# Nanobody substitutions against a PaaI family thioesterase

The site on this PaaI family thioesterase from Chloroflexota posed a problem of shape and solvation. Its methionines, prolines and phenylalanines offered nonpolar surface, while acidic side chains and exposed backbone lay close by. A nanobody had to cover the nonpolar groups without leaving the polar ones buried and unpaired.

Target sequence: MNSNLNEMLQGENEMDLKIPPPIFLDMEGEVLDSGENFMKIRFPVKERYQNPFGYMQGGMLVAAMDNTIGPLSFMVAPPNVTTQLNISYIRPVTAETPYIIVEATVKEQTRKMLFIEARALNPEGKVLCLAQATHQVL

Starting nanobody: EVQLVESGGGLVQAGGSLRLSCAASGSISDFKRIGWYRQAPGKQRVVVASILVFGLLSYSNSVKGRFTISRDNAKNTVYLQMNSLKPEDTAVYYCWLNLRTGGEYWGQGTQVTVSS

Predicted starting complex, target first:
Amino acid sequence: MNSNLNEMLQGENEMDLKIPPPIFLDMEGEVLDSGENFMKIRFPVKERYQNPFGYMQGGMLVAAMDNTIGPLSFMVAPPNVTTQLNISYIRPVTAETPYIIVEATVKEQTRKMLFIEARALNPEGKVLCLAQATHQVL
Amino acid sequence: EVQLVESGGGLVQAGGSLRLSCAASGSISDFKRIGWYRQAPGKQRVVVASILVFGLLSYSNSVKGRFTISRDNAKNTVYLQMNSLKPEDTAVYYCWLNLRTGGEYWGQGTQVTVSS
Repeated sequence: MNSNLNEMLQGENEMDLKIPPPIFLDMEGEVLDSGENFMKIRFPVKERYQNPFGYMQGGMLVAAMDNTIGPLSFMVAPPNVTTQLNISYIRPVTAETPYIIVEATVKEQTRKMLFIEARALNPEGKVLCLAQATHQVL
Repeated sequence: EVQLVESGGGLVQAGGSLRLSCAASGSISDFKRIGWYRQAPGKQRVVVASILVFGLLSYSNSVKGRFTISRDNAKNTVYLQMNSLKPEDTAVYYCWLNLRTGGEYWGQGTQVTVSS
């Protein structure tokens, strides 16, 4: 791992952005794969994310998904922001789930807009969550 | 137009280390992906390590924990620190850059040979 975080941050920062994003570092994301129009990131499931039922809080699952959609959006378009994020929760992320994998794909791109879909999977490949995102170029 | 020049390759014994450098002729700050591919004899060129937007790092499974990619934007240089080298790491290593504007650029490659 590169021990000089400042070099990494300066290499990415056209808009004085916090690079890497603090939330990405906090969730300990690991990029597993990326390509022209997709991104795949693994996030460990941490006990401190649990709701009263002992399942990962839905909002934390969405944070992991947005932490995958965001970098993908900056790979394919000028600086942009999320304007809509629609979520369907499919299966709980239980205490026995050691990590999730988020896969995001660009579905459509215009000069001003991005349309991205994502899903979160458990280690066995079962779908935990589906997402649709709309981003607007600044 | 960006030109990429690799250096730092060579012959090393298994278990050893090498540090590759890739000097770019222009700014590398506006990229989609920048990093390293390698091509072993008779094989296709495959990705080794990349720096993505937001400073996110990606490594192939075969090099995780042993290789570290980094960059110095002031020097327009990308580095690959290769530790715990194995004979299967023997390959020509290519620096590679994919600009946000769509250009893709490759260096000429540097030979890394790991002897048992």

All structures and binding effects were computed rather than measured, each outcome reflecting how a structure predictor rated the interface. Numbering is sequential along each chain and follows no antibody scheme. Each trial was made from, and compared with, the best design so far, called the reference.

## Trial 1: L56Y/R100S

L56Y/R100S greatly reduced predicted binding, and the starting design remained the reference. In the binder's CDR2, L56 had rested against target F24, V31 and P71, while R100 in CDR3 had hydrogen-bonded to the backbone of target F74 and A77. The variant could not be placed reliably. Tyrosine may have crowded the nonpolar patch, or serine may have fallen short of the backbone.

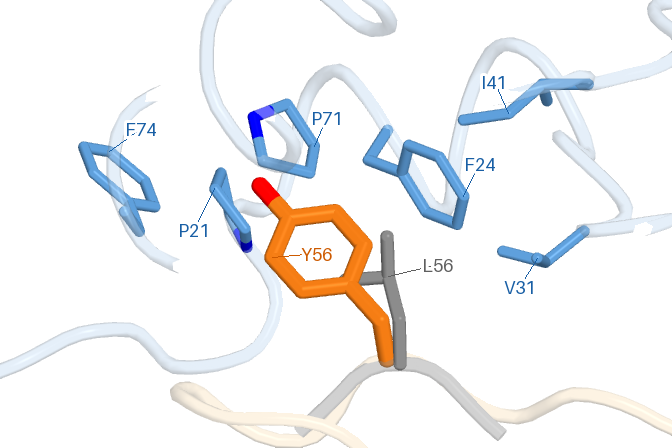
L56Y, with the old side chain in gray, the new one in orange, and target residues including F24, V31 and P71 in blue. The close-ups each come from a single predicted structure, whose polar contacts are dashed; only those that persist from model to model count as bonds in the text.

## Trial 2: F54Y/L56F

The calculation strongly disfavored F54Y/L56F, and the pair was dropped. Binder F54 had lain against target P21, P71 and F74, next to the patch occupied by L56. No dependable pose emerged. A buried hydroxyl at 54 or a bulky ring at 56 could have disturbed CDR2 packing, but the effects were not separable.

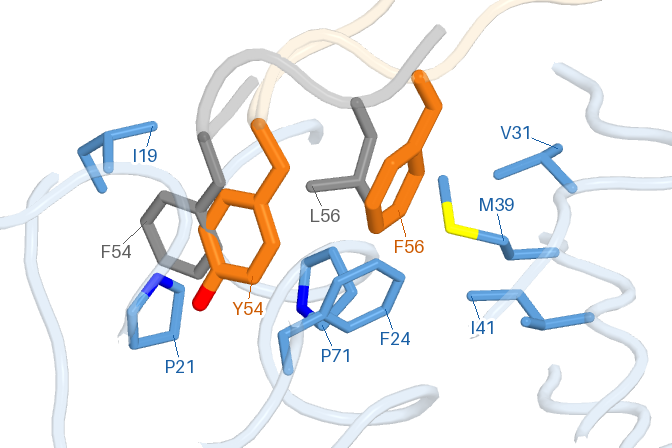
F54Y/L56F near target P21, F24, V31 and P71.

## Trial 3: F31L/K32R

F31L/K32R improved predicted binding and became the reference. In CDR1, F31 had lacked a consistent partner, whereas L31 met target M8 and L9. Binder R32 preserved the lysine's packing against target M75, and added a salt bridge to E36 and hydrogen bonds to the backbone of both.

The pose also shifted, bringing binder I28, I51 and R71 against target M8, L9 and L5, respectively, while R100 lost its hydrogen bond to target F74. Leucine suits a nonpolar helix surface, and arginine can donate hydrogen bonds over a broader span than lysine, so either substitution could have contributed.

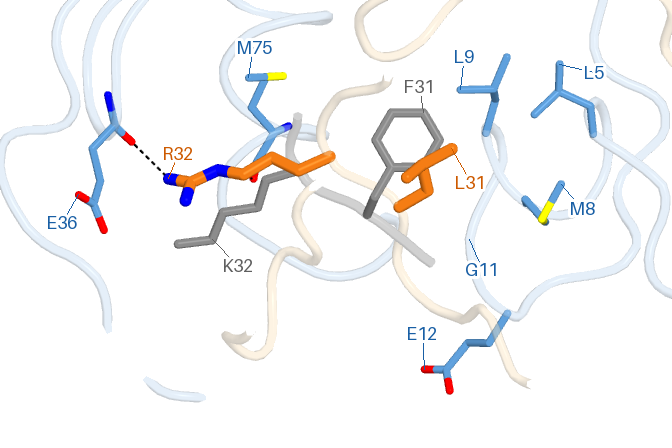
F31L/K32R with target M8, L9, E36 and M75.

## Trial 4: S27V

S27V was predicted to be neutral and was not kept. Neither side chain at this CDR1 position engaged the target consistently. Elsewhere, binder R32 lost its salt bridge to target E36, and binder N76 its hydrogen bond to the backbone of target N4, suggesting that neither interaction was essential.

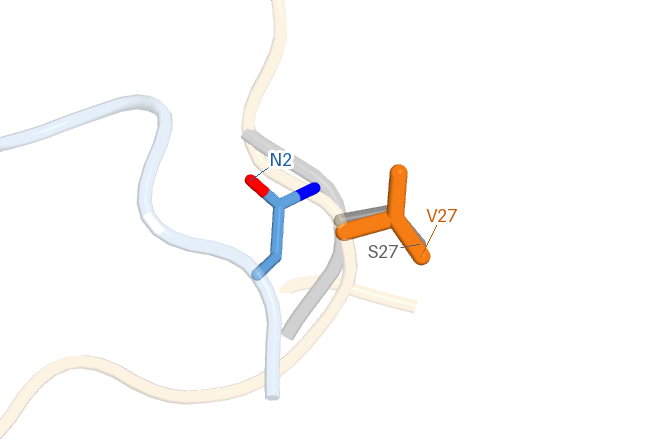
S27V beside target N2.

## Trial 5: I28L/L56K

I28L/L56K was far inferior by the score, so the reference stood. Binder I28 had contacted target M8, and L56 had covered target F24, V31 and P71, but the variant had no trustworthy placement. Exchanging isoleucine for its isomer was chemically mild. Lysine at 56 seemed the likelier problem, since a nonpolar patch offers little compensation for stripping water from a charge.

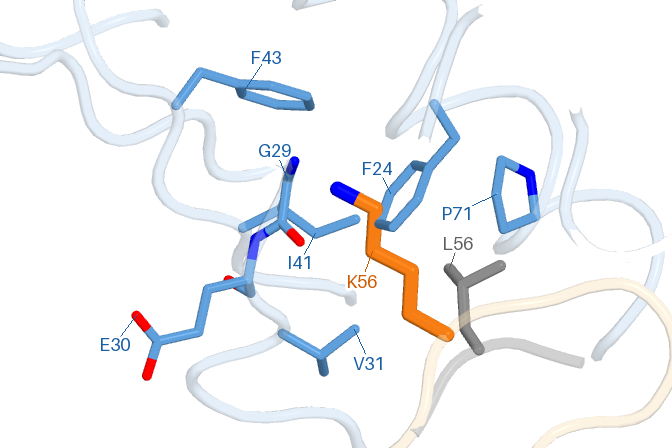
L56K, laid onto the earlier design's pose, among target F24, V31 and P71.

## Trial 6: R100E

R100E made the nanobody less likely to bind, by the model, and was discarded. The CDR3 arginine had stretched along target M75, V76, A77 and P78, whereas glutamate only grazed P78. The salt bridge from binder R32 to target E36 also disappeared. The shorter side chain probably covered too little surface, and its negative charge may have been a poor match for the carbonyls at the helix end.

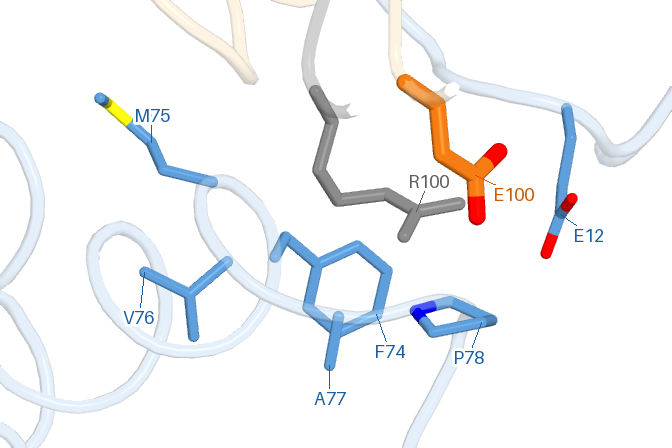
R100E alongside target M75, V76, A77 and P78.

## Trial 7: I51F

Predicted binding was reduced by I51F, which was not retained. I51 in CDR2 had packed against target L9, but phenylalanine found no lasting contact. Binder L31 also lost target L9, and framework R71 lost its packing with target L5 and its hydrogen bond to N6. The larger ring may have unsettled the fit along this helix.

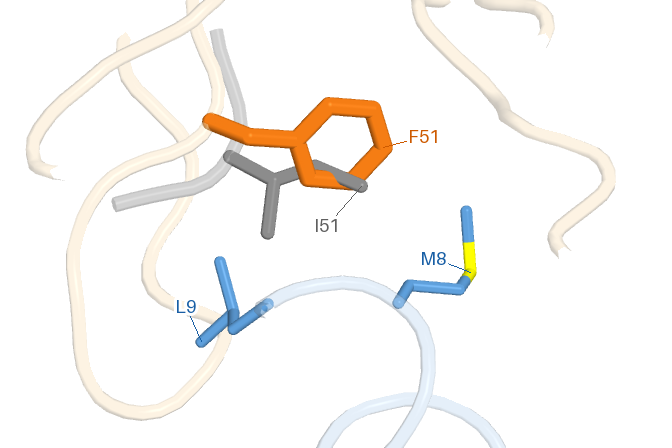
I51F near target M8 and L9.

## Trial 8: I28L

I28L alone left predicted binding essentially unchanged, and the reference kept isoleucine. Packing against target M8 gave way to glancing contact with S3 and M8. Binder N73 replaced R71 as a hydrogen-bond partner of target N6, and binder N76 lost its contacts with target N4 and M8. This tolerance pointed to L56K as the main liability in trial 5.

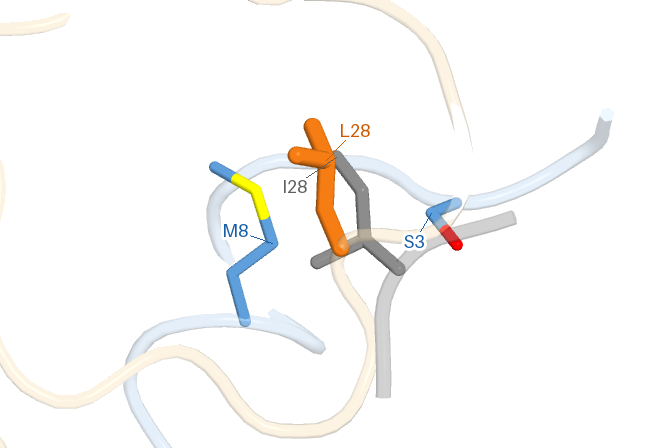
I28L with target S3 and M8.

## Trial 9: G55K/R100D

G55K/R100D was predicted to be strongly deleterious and was set aside. G55 in CDR2 had only brushed target I19 and P20, while R100 had followed the target from M75 to P78. The model gave no convincing arrangement for the variant. Aspartate plausibly repeated the difficulty seen with glutamate, although replacing glycine with a long, charged residue could also have strained CDR2.

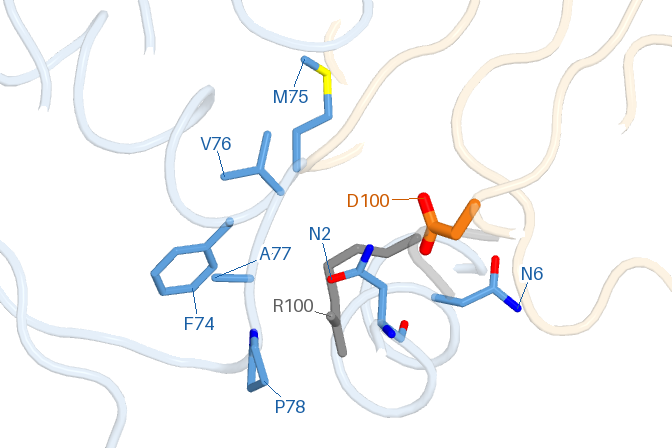
R100D near target F74, M75, V76, A77 and P78.

## Trial 10: F54L

F54L was favored by the calculation and entered the reference. Leucine retained the CDR2 contacts with target P71 and F74 but gave up P21. Binder V53 also lost target P71, and R32 lost its salt bridge to target E36. These losses did not explain the improvement, though a smaller, nonplanar side chain may have fitted more easily.

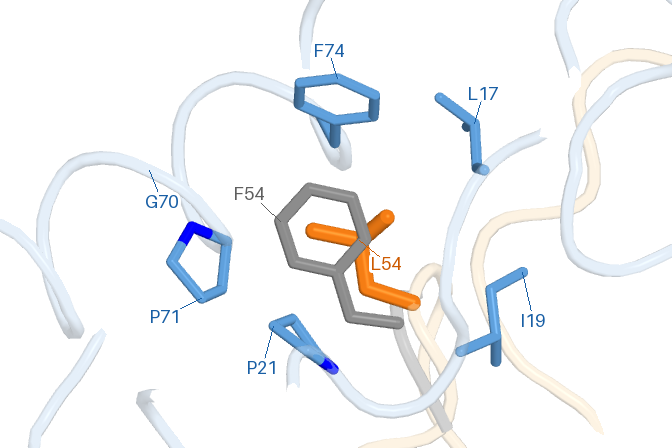
F54L among target P21, P71 and F74.

## Trial 11: S27V/R33Q

S27V/R33Q was superior by the score, and both CDR1 substitutions were carried forward. V27 lightly touched target M1 and S3, where serine had made no regular contact. R33 had hydrogen-bonded to target S34, whereas Q33 merely skimmed M75.

The clearer gains lay elsewhere: the backbones of binder G26 and I28 formed hydrogen bonds with target S3, and binder V53 reached target L9. The earlier neutrality of S27V hinted at a role for R33Q, but that trial used a different reference, so neither could be credited alone.

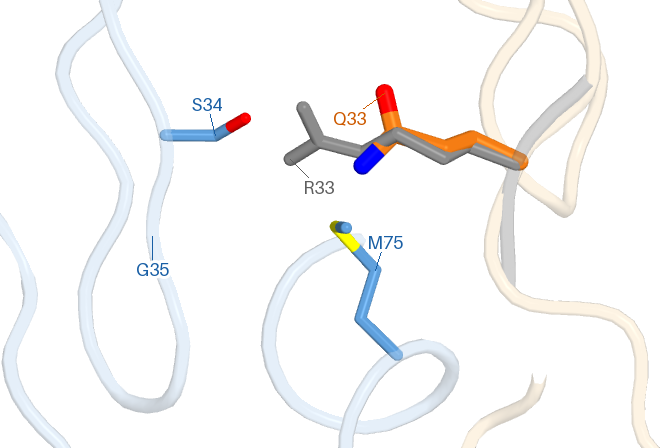
R33Q beside target S34, G35 and M75.

## Trial 12: L57S

L57S reduced predicted binding, and leucine was kept. Both residues at this CDR2 position made only marginal contact with target V31, so the contacts offered no explanation. Leucine may have supported the conformation of the binder's own loop.

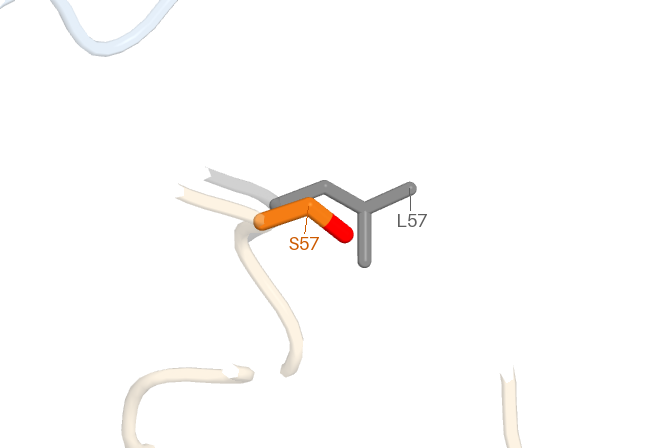
L57S, with no target residue close enough to be drawn.

## Trial 13: L31D/S58T

With L31D/S58T the nanobody was much less likely to bind, by the model, and the reference held. Binder L31 had nestled against target M8 and L9, and S58 against target V31. The new pose was too uncertain to interpret. A carboxylate facing methionine and leucine was a plausible cause, but threonine's added methyl group could not be excluded.

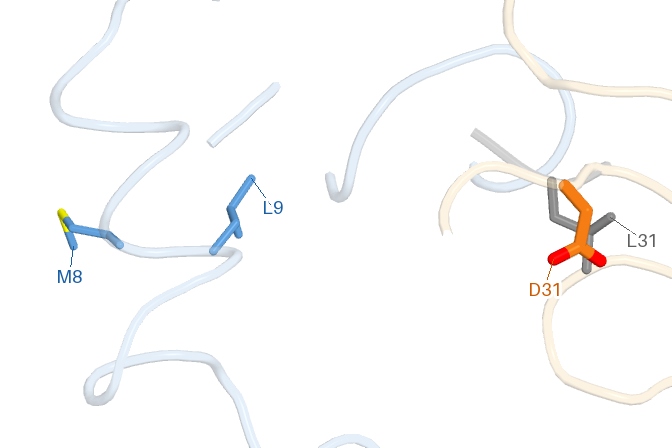
L31D with target M8 and L9.

## Trial 14: R32L/L56A

R32L/L56A was heavily disfavored by the calculation and went no further. Binder R32 had lain against target E36 and M75 and hydrogen-bonded to the M75 backbone, while L56 had occupied the patch at target F24, V31 and P71. No reliable complex was obtained. A leucine side chain could not supply that hydrogen bond, and alanine probably left the patch underfilled. Either loss might have mattered.

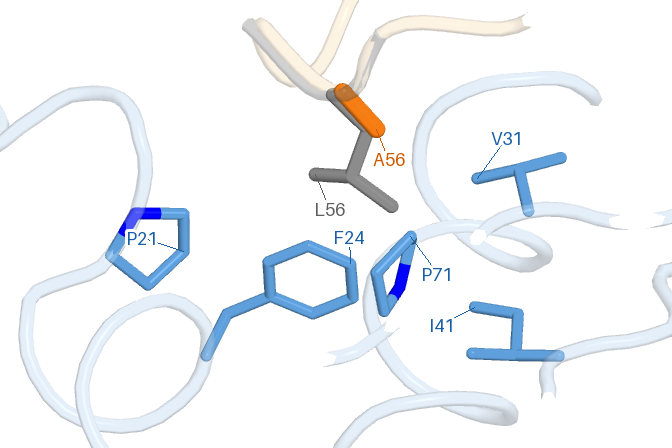
L56A, laid onto the earlier design's pose, near target F24, V31 and P71.

## Trial 15: I51R/L57K

I51R/L57K sharply reduced predicted binding and was rejected. Where binder I51 had packed against target L9, arginine only grazed L9, E12 and I19. K57, like leucine before it, scarcely reached target V31. The pose shifted, and the backbone hydrogen bonds from binder G26 and I28 to the target's N-terminal segment were lost. Charge beside target L9 may have been costly, but both binder positions had already been sensitive to single substitutions.

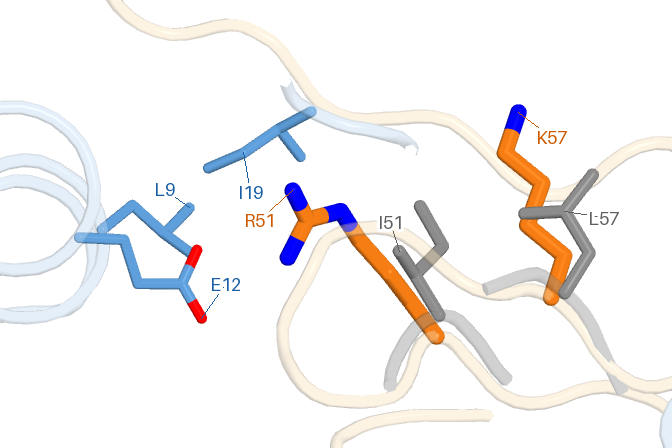
I51R/L57K with target L9, E12 and I19.

## The final design

The best design was the reference established in trial 11, carrying S27V/F31L/K32R/R33Q/F54L. Its predicted binding was greatly improved over the start, and its interface was modelled with confidence.

Final nanobody: EVQLVESGGGLVQAGGSLRLSCAASGVISDLRQIGWYRQAPGKQRVVVASILVLGLLSYSNSVKGRFTISRDNAKNTVYLQMNSLKPEDTAVYYCWLNLRTGGEYWGQGTQVTVSS

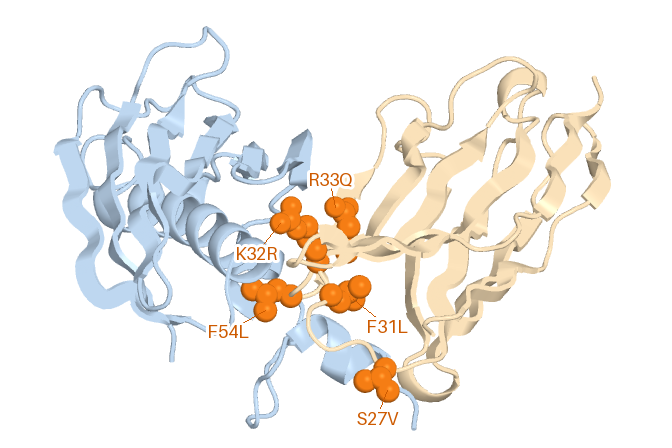
The whole final complex, with the target in pale blue, the binder in pale orange, and side chains that differ from the start as orange spheres.

## What this target wants from a binder

The predictions favored medium-sized aliphatic side chains on two nonpolar surfaces. On the first, binder L54 met target P71 and F74, and L56 met F24, V31 and P71, with binder L52 and V53 packing alongside. Leucine was preferred to phenylalanine at 54. Every variant with an aromatic, charged or small residue at 56 fared far worse, although each carried a second substitution. On the other surface, binder I28, L31 and I51 covered target M8 and L9. Leucine was tolerated at 28, whereas phenylalanine was disfavored at 51.

Around these surfaces, the favored designs used long side chains and backbone hydrogen bonds. Binder R32 engaged target M75, and R100 lay along M75 to P78. The binder's backbone at G26 and I28, with framework R71, N73 and N76, held the target's N-terminal region. Binder K64 paired with target E30, though its importance was untested, and the salt bridge to target E36 appeared dispensable.

The calculations argued against acidic residues at binder position 100 and, less directly, against charge at 31, 51 or 56. They also favored keeping leucine at 57, despite how little of the target it touched.